The nanobody in this design run covered a mostly helical surface of its target, a YlxR family protein from the Terrabacteria group. Small hydrophobic side chains lay in the middle of that surface, with a lysine on one side and acidic residues on the other. All structures and outcomes here were computed: a prediction of the complex decided each comparison, and nothing was measured in an assay.

Target sequence: MTRKKHKPQRTCIVCRETQDKRALIRVVRTPEGRIIIDPTGKANGRGAYLCHQQSCWQKGLQKKLLANALKITPSAEDVVALQEYLDTKLAEV

Starting nanobody: QVQLVESGGGLVQAGGTLKLSCAASGSTSGIVSMAWYRQAPGKQRELVASITSSGRTLYADSVKGRFTISKDNAENTLYLRMNSLKPEDTAVYYCKAFESSGYNFENYWGQGTQVTVSS

Residues are numbered sequentially along each chain, without an antibody numbering scheme. In the starting model, the binder's CDR3 placed F98 against the target's V79, V80 and Q83, and F105 against its K63, P74, A76 and V79. In CDR2, S50, R56 and L58 gathered around the target's E84, while framework residues Y37 and L47 met the target's D87. Each trial changed the best design so far, called the parent sequence, and was compared with it.

## Trial 1: Y103D

Against the parent sequence, the Y103D variant tied on predicted affinity. The tyrosine, in CDR3, had only grazed the target's K63 and K64. The aspartate rested against K64, but placing a negative charge near these lysines brought no evident benefit, and the parent was kept.

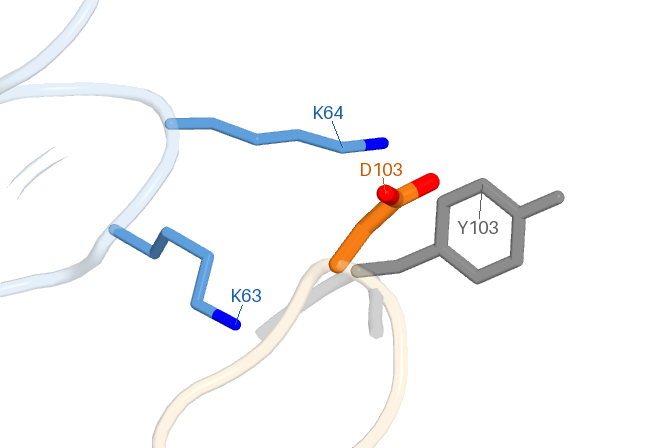
Y103D beside target K63 and K64, with the old side chain in gray, the new one in orange and the target's residues in blue. In every panel, a dashed line is a polar contact in that particular model; some don't hold up in repeat predictions, and the text doesn't count them.

## Trial 2: F98I/G102S/Y103F

As a result of F98I/G102S/Y103F, much of the predicted affinity was lost. The variant could not be placed on the target with confidence, so its contacts were unknown. Of these CDR3 residues, G102 and Y103 had hardly met the target, whereas F98 had covered its V79, V80 and Q83. That made the missing ring a reasonable suspect, although the three changes were not separated.

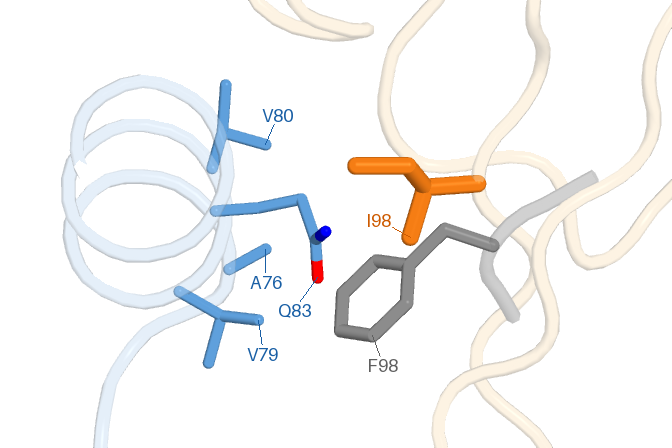
F98I with target A76, V79, V80 and Q83.

## Trial 3: S101Q/N104E/F105Y

With S101Q/N104E/F105Y, predicted binding deteriorated relative to the parent. Again no reliable pose emerged. The binder's S101 and N104 had merely brushed the target's K63, while F105 had occupied a largely nonpolar patch. A tyrosine hydroxyl can be costly to bury without a hydrogen-bond partner, but either of the other changes could also have contributed.

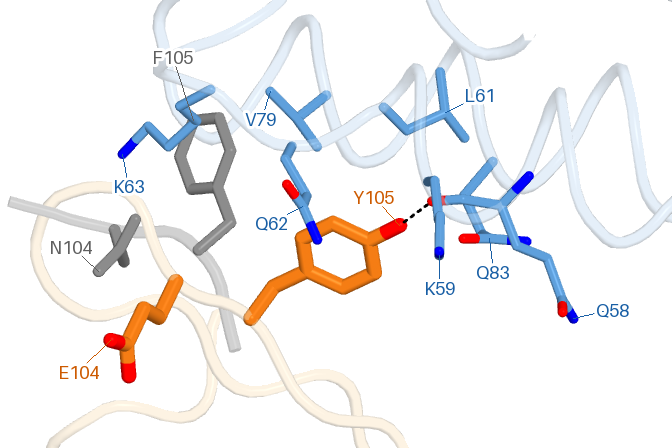
F105Y and N104E near target L61, Q62, K63, V79 and Q83.

## Trial 4: L58F

L58F greatly stabilized the modelled complex. The CDR2 leucine had lain against the target's E84 alone, and the phenylalanine reached both E84 and T88. A flat ring can rest on the methylene groups of a glutamate and the methyl group of a threonine, so even this polar stretch of helix offered it somewhere to sit.

Elsewhere, the binder's L47 gained a backbone-to-backbone hydrogen bond with the target's D87, and the binder's D61 formed a salt bridge with the target's K89. The ring may therefore have helped the neighboring framework settle against the helix. This variant became the parent sequence.

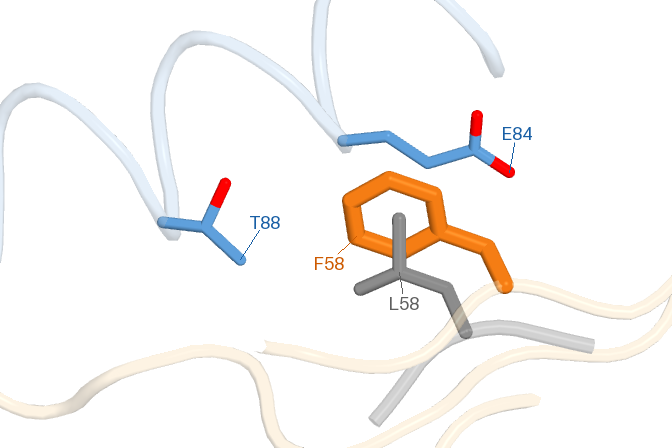
L58F with target E84 and T88.

## Trial 5: F98L

The F98L variant was predicted to bind the target far worse. Where phenylalanine had pressed against the target's V79, V80 and Q83, leucine only skimmed them. The binder also lost the backbone hydrogen bonds from L47 to target D87 and from S101 to target K63. Leucine is hydrophobic too, so the likely shortcoming was its size and shape.

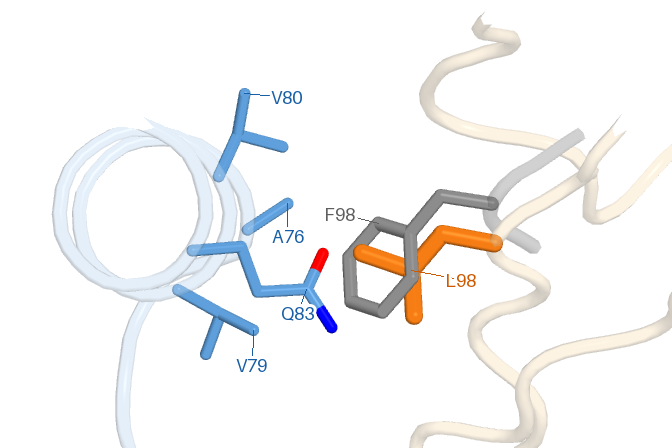
F98L with target A76, V79, V80 and Q83.

## Trial 6: S100D/Y103D/N107Y

Against the parent, the S100D/Y103D/N107Y variant won on predicted affinity. In CDR3, S100 had been in faint contact with the target's K63 and A76, and D100 now formed a salt bridge with K63. N107 had grazed the target's Q83, whereas the longer Y107 hydrogen-bonded to the backbone of target L61. Position 103 stayed at the margin of K63.

The backbone hydrogen bond to target K63 passed from the binder's S101 to G102, while S33 lost its packing against target V80 and F98 lost its packing against target Q83. Since Y103D alone had been neutral, the new polar interactions at 100 and 107 were the likelier source of the gain, though neither was tested alone. All three changes joined L58F in the parent sequence.

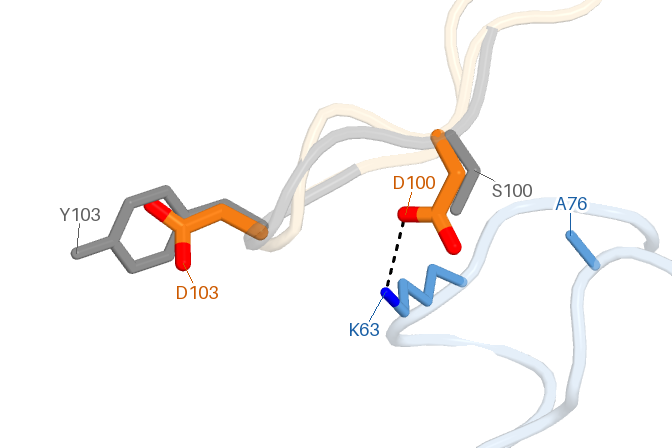
S100D and Y103D with target K63 and A76.

## Trial 7: D103S

With D103S, predicted affinity was neither gained nor lost. The aspartate had grazed the target's K63, and the serine made similarly faint contact with K63 and K64. The negative charge at this position appeared dispensable, and the parent kept D103.

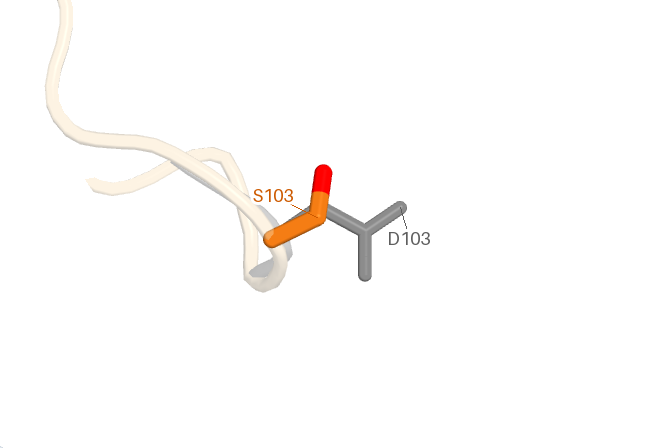
D103S, with no target residue close enough to be drawn.

## Trial 8: F58N

With F58N, predicted binding deteriorated sharply. The small, polar asparagine hardly reached the target's E84 and no longer covered T88. The binder's framework also let go in places: Q44 and R45 lost their hold on target Q54, and L47 lost its backbone hydrogen bond with target D87.

A salt bridge from binder K96 to target D87 appeared, as did packing of binder S33 on target V80 and binder Y107 on target Q83. These did not compensate, which suggested that the ring mattered to the seating of the whole nanobody.

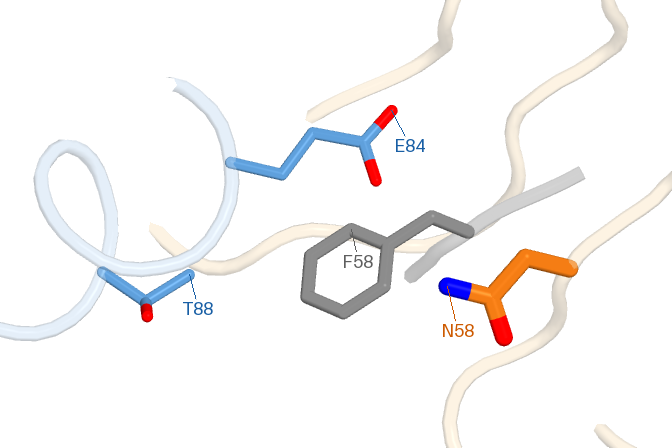
F58N with target E84 and T88.

## Trial 9: S50K/D100E/F105N

S50K/D100E/F105N severely destabilized the predicted complex, leaving no trustworthy pose. The changes put a long lysine where CDR2's S50 had just reached target E84, lengthened the acid that had paired with target K63, and replaced the F105 ring with a small amide. Asparagine seemed a poor match for the target's P74, A76 and V79, but its share of the loss could not be established.

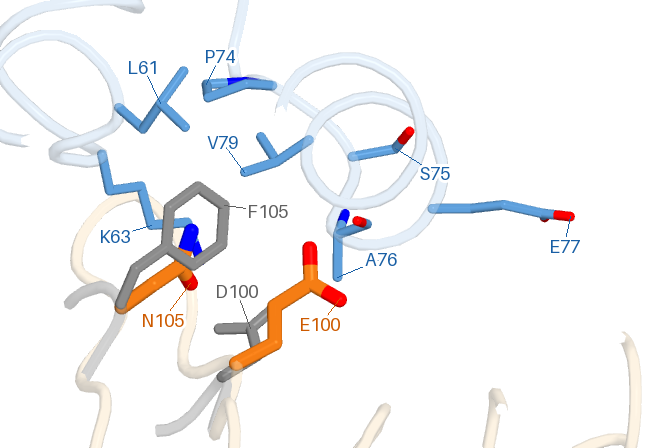
F105N and D100E laid onto the parent's pose, near target K63, P74, A76 and V79.

## Trial 10: F58W

The F58W variant was expected to bind the target far worse. Tryptophan still lay against the target's E84 and T88, just as phenylalanine had. Yet the binder's Q44 and R45 lost their contacts with target Q54, and L47 its backbone hydrogen bond with target D87, while S33 regained target V80. The local contacts did not explain the drop; perhaps the larger ring fitted only by displacing the framework. Phenylalanine had now outdone leucine, asparagine and tryptophan here.

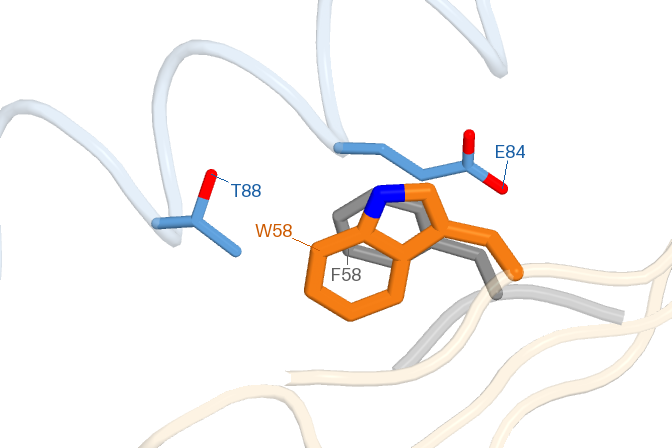
F58W with target E84 and T88.

## Trial 11: F105L

Against the parent, the F105L variant lost heavily on predicted affinity. Leucine kept the packing against the target's K63, A76 and V79 but no longer reached P74. Aromatic rings stack well against proline, and that fit may have helped position CDR3. Binder S33 returned to target V80, but the framework again lost its links to target Q54 and its backbone hydrogen bond with target D87. This recurring pattern hinted that different changes could unsettle the same binding pose.

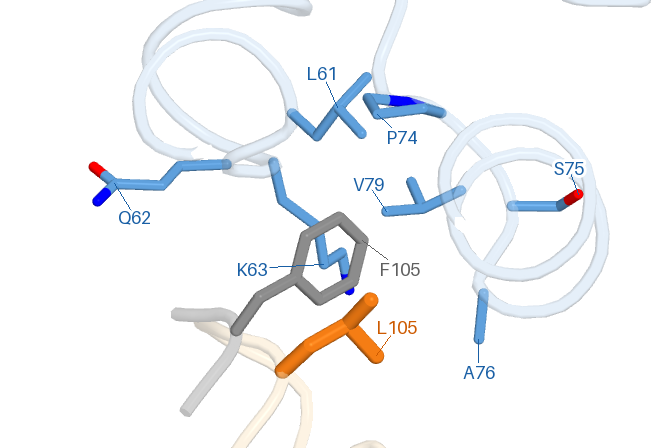
F105L with target K63, P74, A76, V79 and their neighbors.

## Trial 12: V32I/D103N/F105L

As a result of V32I/D103N/F105L, predicted affinity fell a long way. In CDR1, I32 added the target's V80 to the A76 contact that valine had made, while N103 had no lasting contact with the target. L105 kept only target V79 from the phenylalanine's patch and formed a backbone hydrogen bond to target Q62.

Binder Y107 gained a hydrogen bond to target Q83, but the same framework links to Q54 and D87 disappeared. F105L alone had already caused a large loss, and its companions did not rescue it.

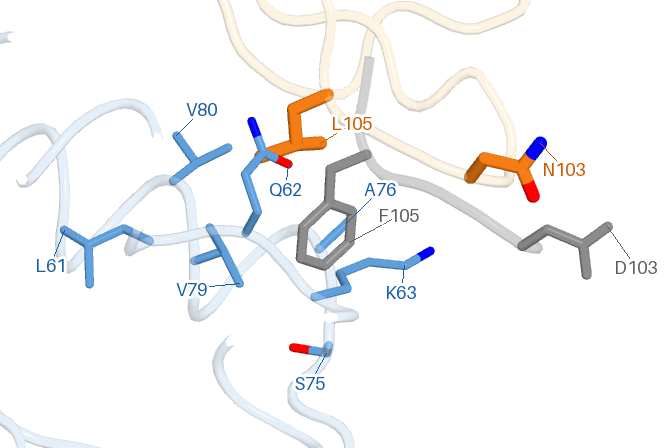
F105L and D103N near target Q62, K63, A76, V79 and V80.

## Trial 13: F58V/D100P/F105D

With F58V/D100P/F105D, predicted binding deteriorated badly. The model gave no dependable placement. The binder had given up the ring on target E84 and T88, the acid paired with target K63, and the ring on the patch around target P74. Proline also restricts a loop's backbone, and aspartate is costly to bury, so several explanations were plausible.

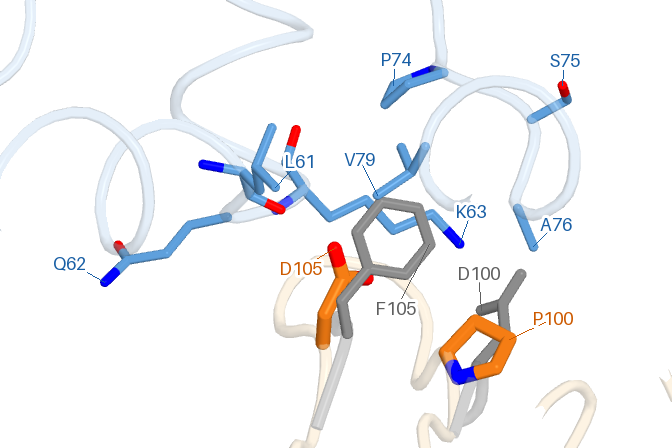
F105D and D100P laid onto the parent's pose, near target K63, P74, A76 and V79.

## Trial 14: S33I/S50H/G102W

S33I/S50H/G102W strongly destabilized the modelled complex, and its pose remained uncertain. Each change enlarged a small binder residue: S33 in CDR1 beside target V80, S50 in CDR2 beside target E84, and G102 in CDR3, whose backbone had hydrogen-bonded to target K63. The serines' light contacts did not necessarily mean there was room to fill. Crowding or a reshaped loop could have been responsible.

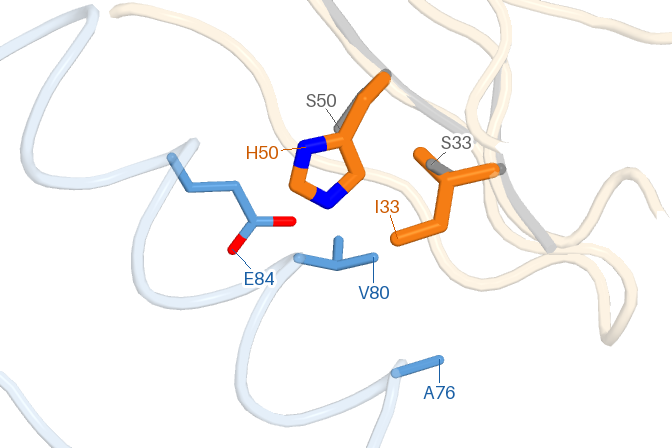
S33I and S50H laid onto the parent's pose, with target A76, V80 and E84.

## Trial 15: F105G

The F105G variant was predicted to bind the target much worse. With its side chain removed, position 105 made no persistent contact, where it had previously covered the target's K63, P74, A76 and V79. Glycine may also have loosened CDR3. Together with F105L, this single change pointed to the ring as an anchor of the interface.

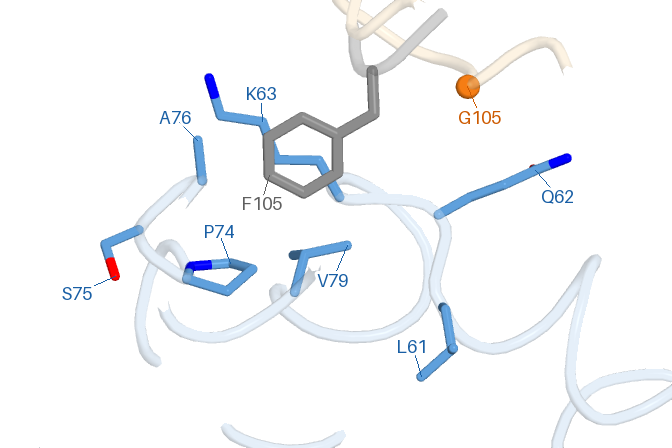
F105G with target K63, P74, A76, V79 and their neighbors.

## Trial 16: F98V

Against the parent, the F98V variant lost on predicted affinity. In this parent, F98 lay across the target's A76, V79 and V80, whereas valine only brushed Q83. The binder's S33 and T52 moved onto target V80, but Q44 left target Q54, and the hydrogen bonds from the L47 backbone to target D87 and from K96 to target Q83 were lost.

Like leucine, valine seemed too small to span the patch. Its penalty was milder than leucine's, although the two were tested in different parents.

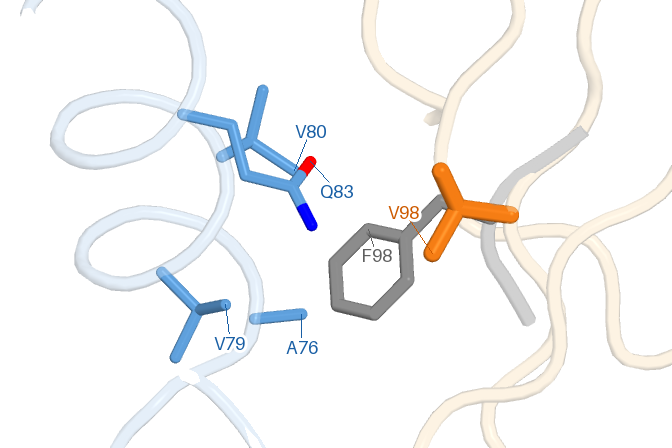
F98V with target A76, V79, V80 and Q83.

## Trial 17: D103Y

With D103Y, predicted affinity neither rose nor fell appreciably. The restored tyrosine grazed the target's K63 much as the aspartate had, and the parent was retained. This reversal strengthened the inference that the gain in trial 6 came from S100D, N107Y or both.

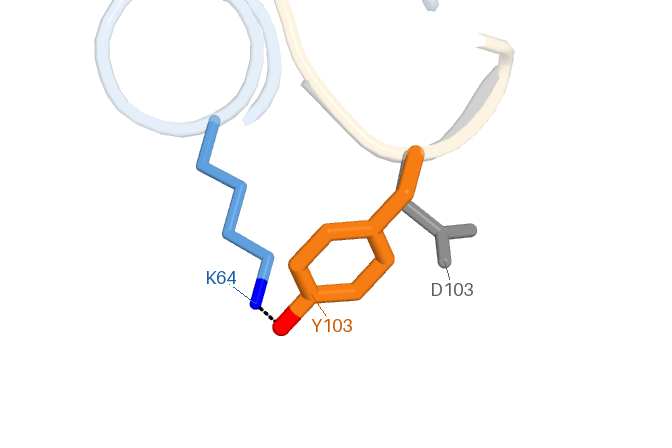
D103Y with target K64.

## Trial 18: F98A/D100Y/Y107H

With F98A/D100Y/Y107H, predicted binding deteriorated steeply. A98 had no stable contact with the target. Y100 gave up the salt bridge and instead lay against the target's K63, A76 and V79, while H107 rested on target Q83 in place of the hydrogen bond to target L61.

Binder S33 and D103 gained packing on target V80 and K64, respectively, but the framework's Q54 contacts and D87 backbone hydrogen bond vanished. A ring at 100 did not make up for what this combination removed, though the individual costs were unknown.

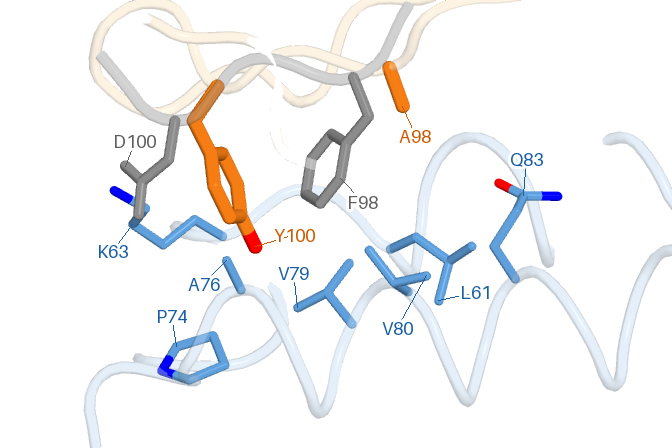
D100Y and F98A with target K63, A76, V79, V80 and Q83.

## Trial 19: S50Y/D103H/F105W

S50Y/D103H/F105W greatly destabilized the predicted complex. Y50 lay against the target's V80 and E84 and hydrogen-bonded to E84, which serine had hardly reached. W105 spread over the target's L61, Q62, K63, L66, P74 and V79 but left A76, and H103 remained peripheral.

Binder Y107 gained a hydrogen bond to target Q83. Meanwhile, the binder lost the R56 salt bridge with target E84, the K96 hydrogen bond to target Q83 and the L47 backbone hydrogen bond with target D87. The larger rings may have won their contacts at the expense of established polar ones, but no single change could be blamed.

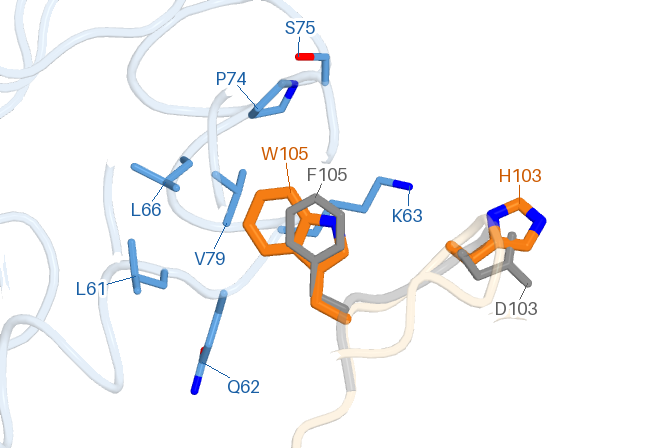
F105W and D103H near target L61, Q62, K63, L66, P74 and V79.

## What the target favored

The best design overall was L58F/S100D/Y103D/N107Y, reached in trial 6. It was predicted to bind far better than the starting nanobody, with moderate confidence in the modelled interface.

Final sequence: QVQLVESGGGLVQAGGTLKLSCAASGSTSGIVSMAWYRQAPGKQRELVASITSSGRTFYADSVKGRFTISKDNAENTLYLRMNSLKPEDTAVYYCKAFEDSGDNFEYYWGQGTQVTVSS

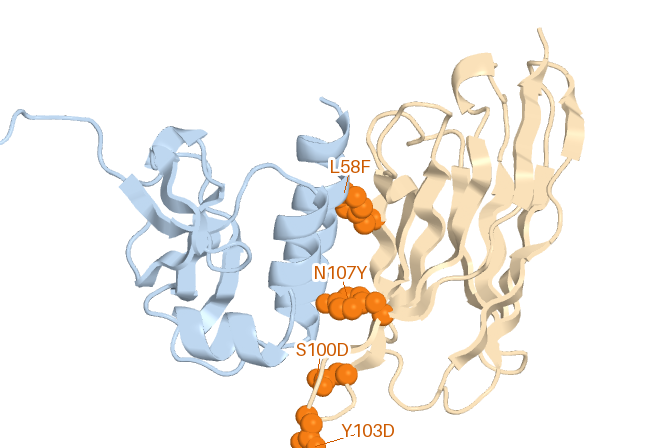
The whole final complex, with the target in pale blue, the binder in pale orange and the side chains that differ from the start as orange spheres.

The predictions favored phenylalanine at three binder positions: 58 against the target's E84 and T88, 98 across its A76, V79 and V80, and 105 on its K63, P74, A76 and V79. Smaller side chains did worse at each, even hydrophobic ones. Extra bulk was no remedy, since tryptophan lost by itself at 58, and the combinations carrying tyrosine or tryptophan at 105 lost too.

Around these rings, the preferred design paired D100 with target K63 and had Y107 reach the backbone of target L61, a combination whose parts were never isolated. It also kept R56 on target E84, K96 on target Q83, and the framework seated against target Q54 and D87. Position 103 accepted tyrosine, aspartate or serine about equally.

For this target, the predictions favored preserving the three rings and adding polar partners at the edge of the interface. They argued against resizing those rings or accepting new contacts that cost the framework its grip, and, less certainly, against crowding the small residues at 33, 50 and 102.